# Side-chain replacements in a nanobody modelled against a Streptomyces MDMPI C-terminal domain-containing protein

Target, an MDMPI C-terminal domain-containing protein from an unclassified Streptomyces: MALPAPWPHEPARIGLHAAEGESWVLDLTASGSRVLDGRPETATGLHGPASDLLLTLHGRLSADSLRIQGDRAVLENLLSWPHLD

Starting binder, a 125-residue nanobody: QVQLVESGGGVVQPGRSLRLSCAASGSLSSFNSIGWYRQAPGKQRELVASILIYLDLKNYADSVKGRFTISRDNSKNTMYLQMNSLKPEDTAVYYCYATRTRRSSLSDVDYIDYWGQGTQVTVSS

Co-folded model of the target and the binder:
């Protein structure tokens, strides 16, 4: 059974806020990474249609159409995480 | 070279179940995302279910939520789609896919898709 890769940066929480009303929190740590149902407010977040959020996380869409909340460098770390050989 | 091979398709009656498998020639953990698309006759290929590998984040099309479950076994380099409570509208060719991506900024993203050959699922009485 495979485990998710450990997060290679400072621990972070990133909010994902769908225009349709749903929200999630990505909880990123070296010991494990999880998706939480959104309760805590986060300093860093992405806002936009749910489909655009999904496509951006999967690396199929640029983040240009999303509203970026907070620290862009944290988001760059997230979105570049799985991409290198 | 990445190769993906689907299996498990067939003809079944409404309400029944099927489990699709997709065997990869390399490690599933090397991909950004993996999942299943389907294409019904005369329609565009549509996403059914996906896993974002590094977060183990699963997503499903609304039409299959609660009925289909995507999973993987990295030790066998195989992913699965468990399809329960099948309906005639689930009739389609099902394709497994895998994506590798490179992103150098929030705006600059490039990706490569790998596709299986497809397996037919037919739900009819």
């Amino acid at each position: 059974m495979a485990l998710p890769a450990p997060w290679p940066h400072e621990p972070a929480r990133i909010g994902l806020h769908a225009a349709e009303g749903e929200s999630w929190v990505l909880d990123l740590t070296a010991s494990g990474s999880r998706v939480l149902d959104g309760r805590p407010e986060t300093a860093t977040g992405l806002h936009g249609p749910a489909s655009d959020l999904l496509l951006t996380l999967h690396g199929r869409l640029s983040a240009d159409s999303l509203r970026i909340q907070g620290d862009r460098a944290v988001l760059e770390n997230l979105l570049s995480w799985p991409h290198l050989d | 070279q990445v190769q993906l091979v689907e299996s498990g398709g067939g003809v079944v009656q409404p309400g029944r179940s099927l489990r699709l498998s997709c065997a990869a020639s390399g490690s599933l953990s090397s991909f950004n995302s993996i999942g299943w698309y389907r294409q019904a006759p005369g329609k565009q290929r549509e996403l059914v279910a996906s896993i974002l590998i590094y977060l183990d984040l699963k997503n499903y099309a609304d039409s299959v939520k609660g009925r289909f479950t995507i999973s993987r076994d990295n030790s066998k380099n195989t992913m699965y789609l468990q399809m329960n409570s099948l309906k005639p509208e689930d009739t389609a060719v099902y394709y497994c896919y895998a994506t590798r991506t490179r992103r150098s900024s929030l705006s600059d993203v490039d990706y490569i898709d790998y596709w299986g050959q497809g397996t037919q699922v037919t739900v009819s009485s």

The target site comprised a helix bearing Leu57 and His58, the following Gly59–Asp64 loop, a helix spanning Arg72–Ser80, and neighbouring strands and loops. Residues were numbered sequentially along each chain, without an antibody scheme.

All structures and outcomes were computed, and none was measured in a laboratory. Each design was made from, and compared with, the best so far, termed the reference. The starting binder had no reliable predicted pose.

## 1. Binder positions 53, 99 and 101

Once p.Ile53Leu + p.Thr99His + p.Thr101Ser was introduced, the predicted interaction strengthened. In CDR3, His99 hydrogen-bonded to target Arg60 and the backbone of target His58 and Gly59, while Ser101 rested against Gly59. Leu53 in CDR2 only grazed target His83. The replacements were not separated, and all three entered the new reference.

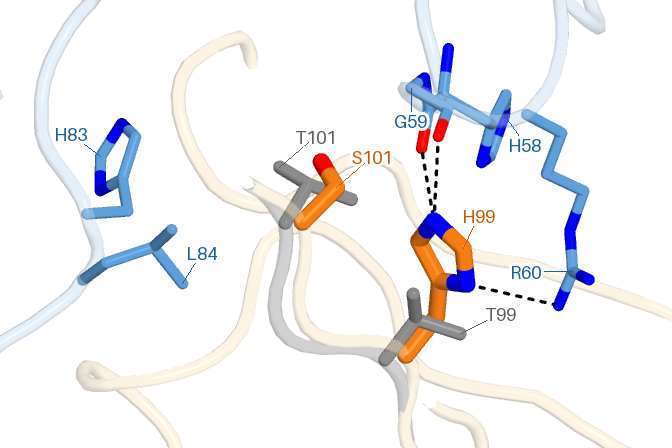
Binder p.Thr99His + p.Thr101Ser near target His58, Gly59 and Arg60, with old side chains gray, new ones orange and target residues blue. These views use one predicted model apiece and draw its polar contacts as dashes; the text goes by what most predictions agree on, which may be fewer bonds.

## 2. Binder positions 52, 54 and 102

The p.Leu52Phe + p.Tyr54Trp + p.Arg102Lys variant showed greatly reduced predicted binding, with no dependable pose. In CDR2, Leu52 had packed against target Leu57 and His58, and Tyr54 against target Trp81 and His83. Arg102 had no stable contact. The larger rings may have crowded the interface, although no replacement was isolated.

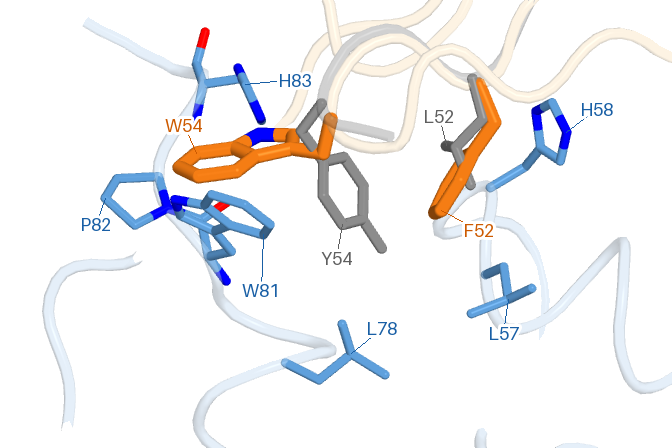
Binder p.Leu52Phe + p.Tyr54Trp overlaid on the reference pose, near target Leu57, His58, Trp81 and His83.

## 3. Binder position 30

Upon p.Ser30Met, the complex was predicted to form less readily, and its pose became uncertain. Ser30 in CDR1 had only brushed target His83, Leu84 and Asp85, so its contacts did not explain the decline.

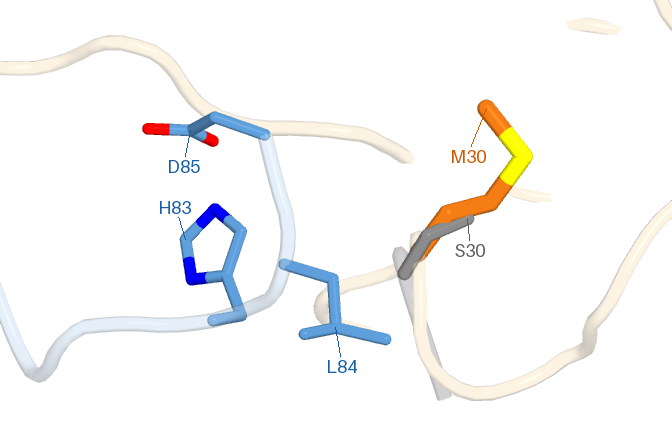
Binder p.Ser30Met beside target His83, Leu84 and Asp85.

## 4. Binder positions 55, 101 and 103

With p.Leu55Lys + p.Ser101Ile + p.Arg103Leu, the binder was expected to bind far less strongly and could not be placed reliably. Leu55 had packed against target Leu26, Ser101 against target Gly59, and Arg103 had hydrogen-bonded to the backbone of target Thr56 and Leu61. A charge beside a leucine, added bulk or lost hydrogen bonds could each have contributed.

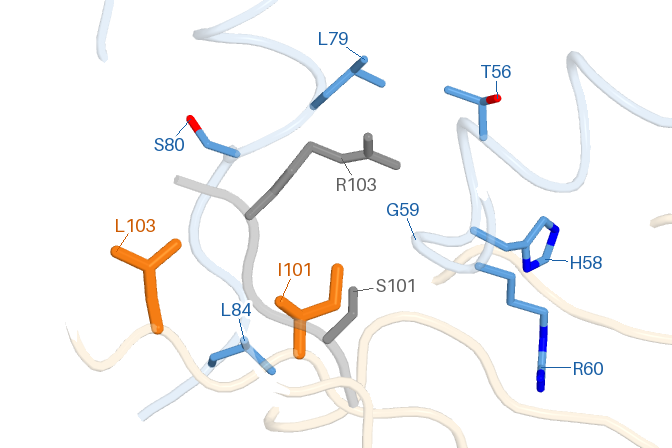
Binder p.Ser101Ile + p.Arg103Leu overlaid on the reference pose, near target Thr56, Gly59 and Leu79.

## 5. Binder positions 54, 101 and 107

Once p.Tyr54His + p.Ser101Thr + p.Ser107Thr was introduced, the modelled interaction weakened sharply, leaving no credible pose. Tyr54 had hydrogen-bonded to the backbone of target Leu57, and Ser107 to target Ser62 and Asp64. Histidine offered less reach and threonine added branching, but their effects could not be separated.

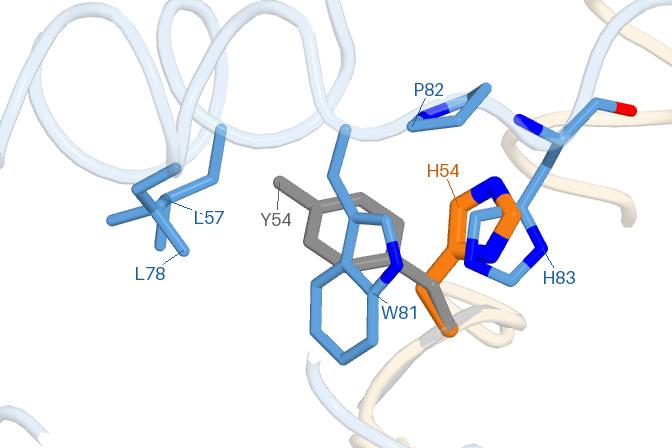
Binder p.Tyr54His overlaid on the reference pose, near target Leu57, Trp81 and His83.

## 6. Binder position 54

The p.Tyr54Val variant showed reduced predicted binding and no settled pose. Valine could not reproduce the tyrosine's hydrogen bond to target Leu57 and was possibly too short to pack against target Trp81 and His83.

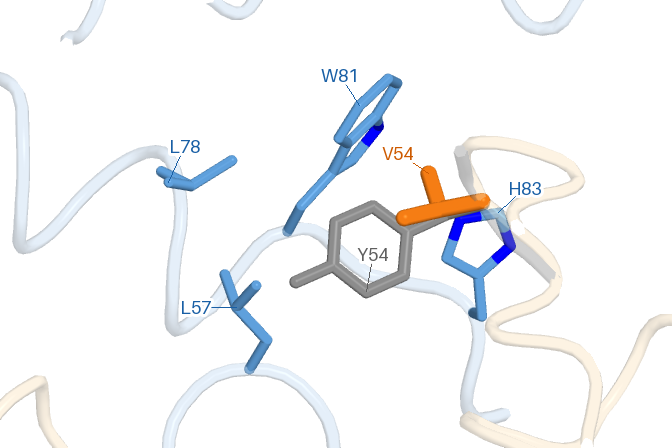
Binder p.Tyr54Val overlaid on the reference pose, near target Leu57, Leu78, Trp81 and His83.

## 7. Binder position 103

Upon p.Arg103Trp, the complex was predicted to form much more readily. Arginine had hydrogen-bonded to the backbone of target Thr56 and Leu61 and touched target Leu79. Tryptophan packed against target Thr56, Gly59, Ser62 and Leu79, while binder Tyr54 gained contact with target Leu78. The broad, rigid indole probably filled this surface better than a flexible charged chain. This design became the reference.

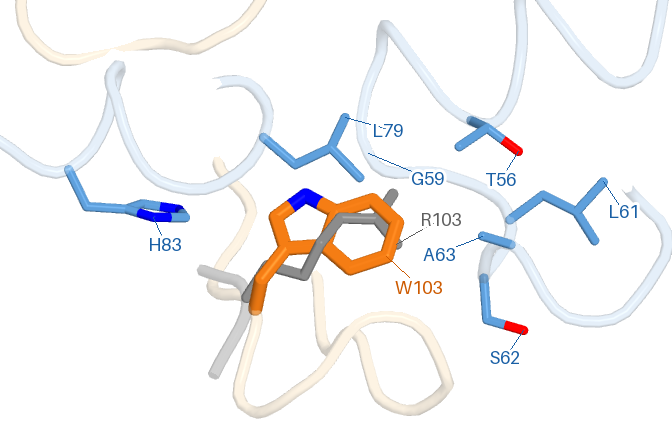
Binder p.Arg103Trp among target Thr56, Gly59, Ser62 and Leu79.

## 8. Binder position 54

With p.Tyr54Ile, the binder was expected to bind more strongly. Isoleucine gave up the hydrogen bond to target Leu57 and packing on target Pro82, but reached target Leu26. It kept contact with target Leu78 and Trp81 and a backbone hydrogen bond to target Ser33. Binder Asn32, Leu55 and Leu57 also gained packing.

An aliphatic chain apparently suited this hydrophobic patch. Isoleucine's extra carbon may explain the contrast with valine, although valine was tested before Trp103 was present. Ile54 was carried into the new reference.

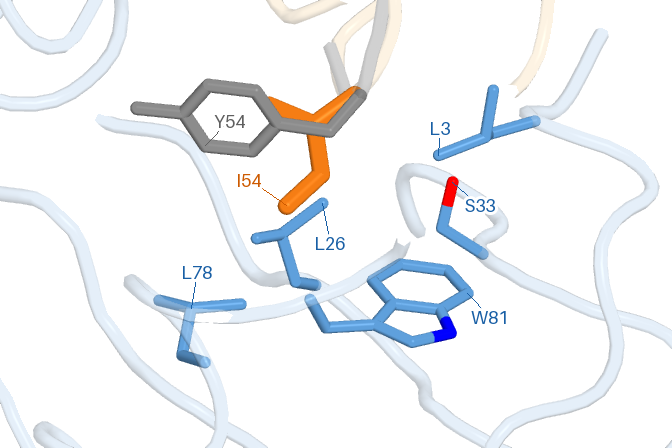
Binder p.Tyr54Ile near target Leu26, Ser33, Leu78 and Trp81, with the earlier binder overlaid on the new pose.

## 9. Binder position 55

Once p.Leu55Ile was introduced, the predicted interaction weakened. Leucine had packed against target strand residues Leu16, Trp24, Leu26 and Val35. Isoleucine gained target Leu57 but lost Leu16 and Trp24, and binder Ile54 lost target Leu26. Since the two side chains are isomers, the position of the branch probably mattered.

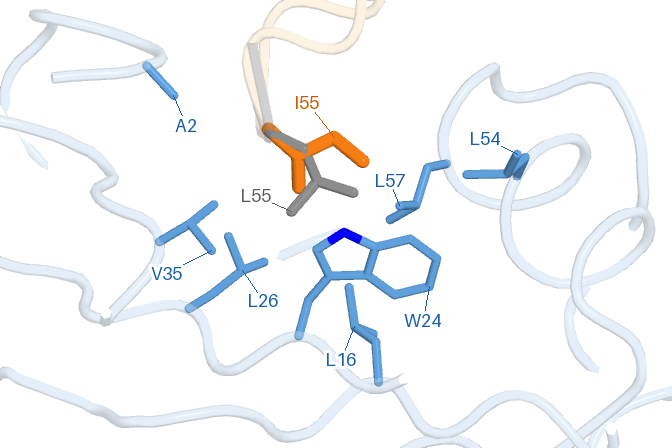
Binder p.Leu55Ile among target Leu16, Trp24, Leu26, Val35 and Leu57.

## 10. Binder positions 30, 56 and 108

The p.Ser30Met + p.Asp56Asn + p.Asp108Arg variant showed essentially unchanged predicted binding and was not retained. Positions 30 and 108 remained marginal, and Asn56 packed against target Ala2. These sites appeared peripheral. The contrast with design 3 could have reflected either the newer reference or the accompanying replacements.

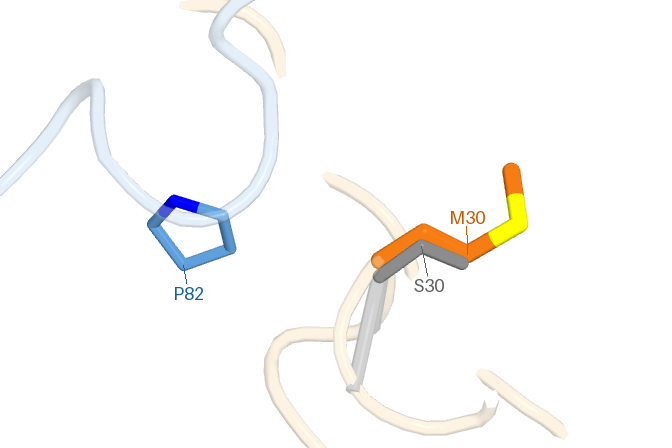
Binder p.Ser30Met beside target Pro82.

## 11. Binder position 109

Upon p.Val109Thr, the complex was predicted to form far less readily and lacked a trustworthy pose. Val109 in CDR3 had packed against target Gly59 and Ser62. Threonine has nearly the same shape, which suggested that a hydroxyl in place of a methyl was poorly accommodated.

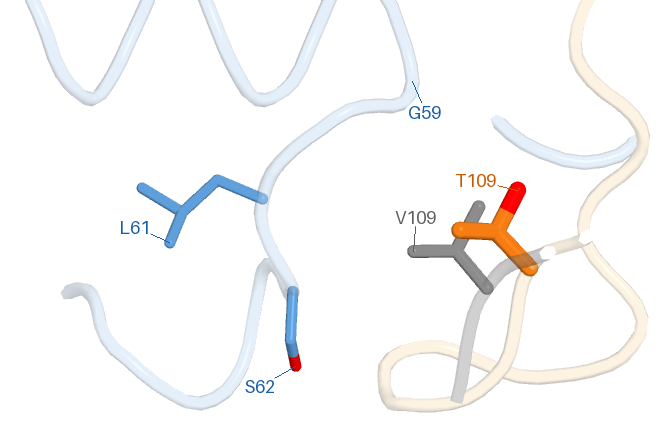
Binder p.Val109Thr near target Gly59, Leu61 and Ser62.

## 12. Binder position 33

With p.Ser33Gln, the binder was expected to bind far less strongly. Glutamine kept the serine's hydrogen bond to target His58 and added one to target Arg60. However, the salt bridge from binder Asp113 to Arg60 disappeared, as did hydrogen bonds from binder His99 to target Gly59 and binder Ile54 to target Ser33. The longer chain probably disrupted an existing polar network.

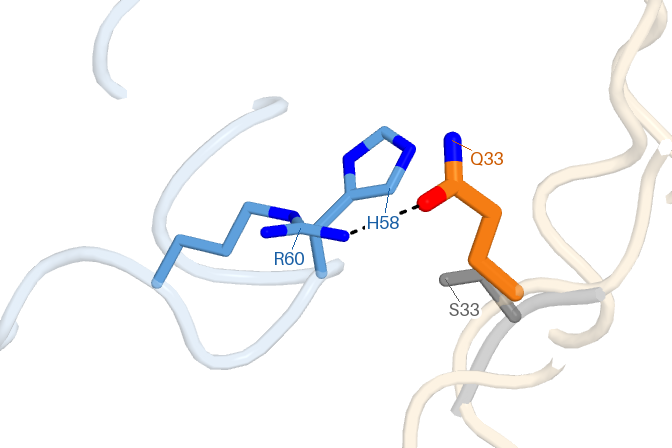
Binder p.Ser33Gln beside target His58 and Arg60.

## 13. Binder position 53

Once p.Leu53Phe was introduced, the modelled interaction weakened markedly. Both residues only skimmed the target's N-terminus. Neighbouring binder residues gained packing on target Leu57, while binder His99 lost its hydrogen bond to target Gly59. These small shifts did not clearly account for so large a decline.

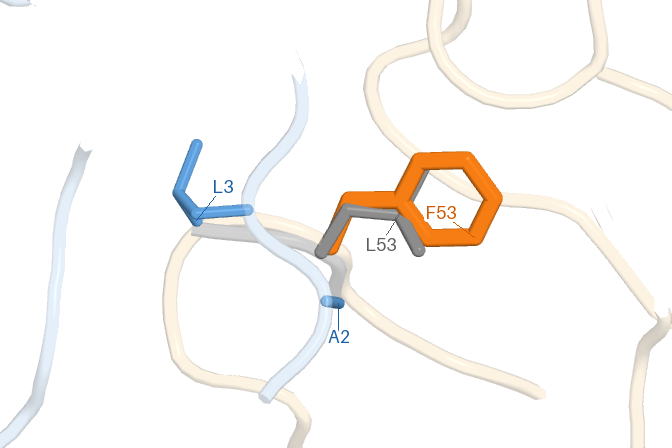
Binder p.Leu53Phe beside target Ala2 and Leu3.

## 14. Binder positions 52, 100 and 107

The p.Leu52Ser + p.Arg100Thr + p.Ser107Glu variant showed greatly reduced predicted binding, without a reliable pose. Shorter chains may have forfeited the packing of Leu52 on target Leu57 and His58, and of Arg100 on target His83. Glu107 could also have repelled target Asp64, the serine's former partner.

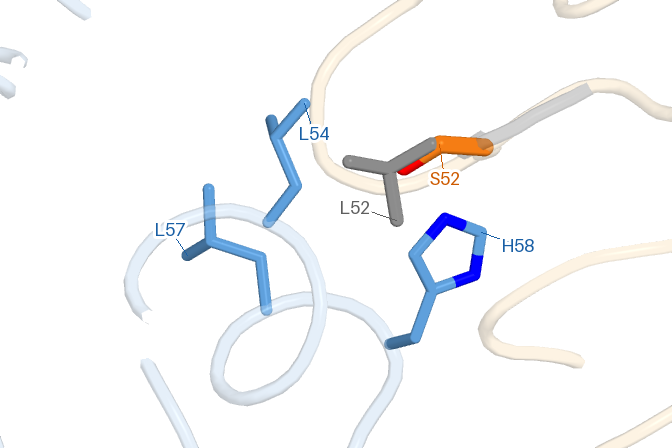
Binder p.Leu52Ser overlaid on the reference pose, near target Leu54, Leu57 and His58.

## 15. Binder positions 52, 100 and 107

Upon p.Leu52Trp + p.Arg100Gln + p.Ser107Asn, the complex was predicted to form much less readily. Trp52 added a hydrogen bond to the backbone of target Leu57, and Asn107 one to target Arg72. However, Gln100 lost target His83, binder Ile54 lost target Leu26 and Ser33, and binder Leu55 lost target Trp24. The bulky indole may have displaced CDR2, although it was not tested alone.

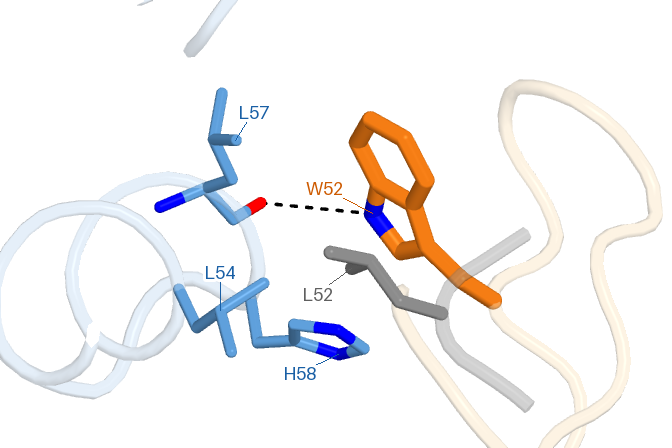
Binder p.Leu52Trp near target Leu54, Leu57 and His58.

## 16. Binder position 111

With p.Tyr111Gln, the binder was expected to bind far less strongly, and no dependable pose emerged. Tyr111 had made only slight contact with target Gly59 and Arg60, which did not explain the loss. Its ring may instead have supported the CDR3 conformation.

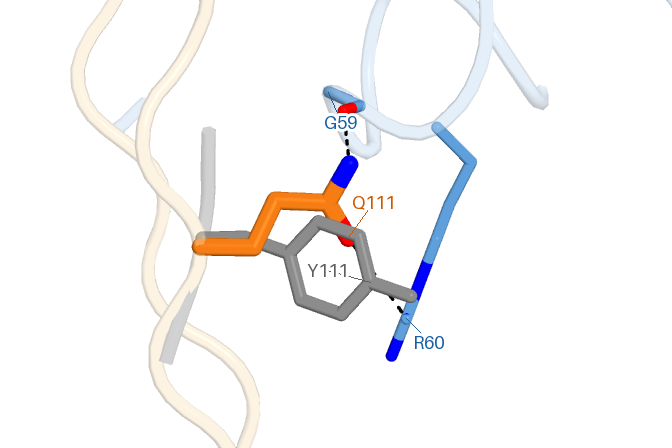
Binder p.Tyr111Gln near target Gly59 and Arg60.

## Final design and predicted preferences

Design 8 was the best overall, with a confidently modelled interface and far stronger predicted binding than the start. It carried p.Ile53Leu + p.Tyr54Ile + p.Thr99His + p.Thr101Ser + p.Arg103Trp.

Final binder: QVQLVESGGGVVQPGRSLRLSCAASGSLSSFNSIGWYRQAPGKQRELVASILLILDLKNYADSVKGRFTISRDNSKNTMYLQMNSLKPEDTAVYYCYAHRSRWSSLSDVDYIDYWGQGTQVTVSS

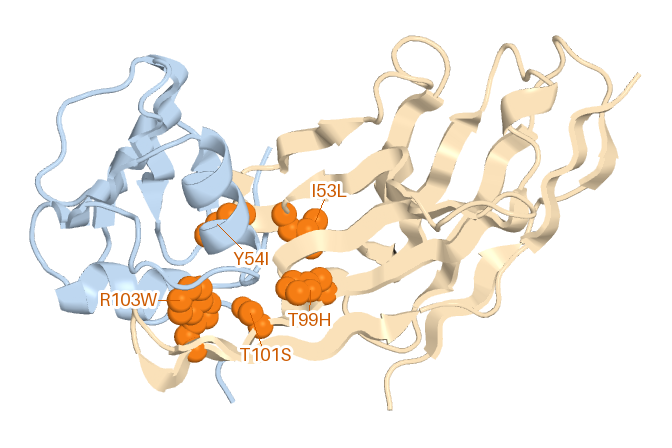
The final complex, with the target pale blue, the binder pale orange and side chains differing from the start as orange spheres.

The predictions favored closely fitted aliphatic side chains in CDR2: Leu52 on target Leu57 and His58, Ile54 on target Leu26, Leu78 and Trp81, and Leu55 on the target strands. In CDR3, they favored a broad aromatic at 103 against target Thr56 and Leu79, and nonpolar Val109 against the Gly59–Ser62 loop. Binder Leu106 also packed on target Arg72, Leu75 and Glu76, but was never varied.

The favored polar arrangement joined binder Ser33, His99 and Asp113 to target His58–Arg60, with small Ser101 beside target Gly59 and Ser107 bonded to target Asp64. Evidence for positions 52, 99, 100, 101 and 107 came only from combined replacements.

The predictions disfavored a longer chain at binder position 33, an aromatic at 53, altered branching at 55, a hydroxyl at 109 and loss of the ring at 111. New hydrogen bonds were not favored when they came at the expense of established contacts.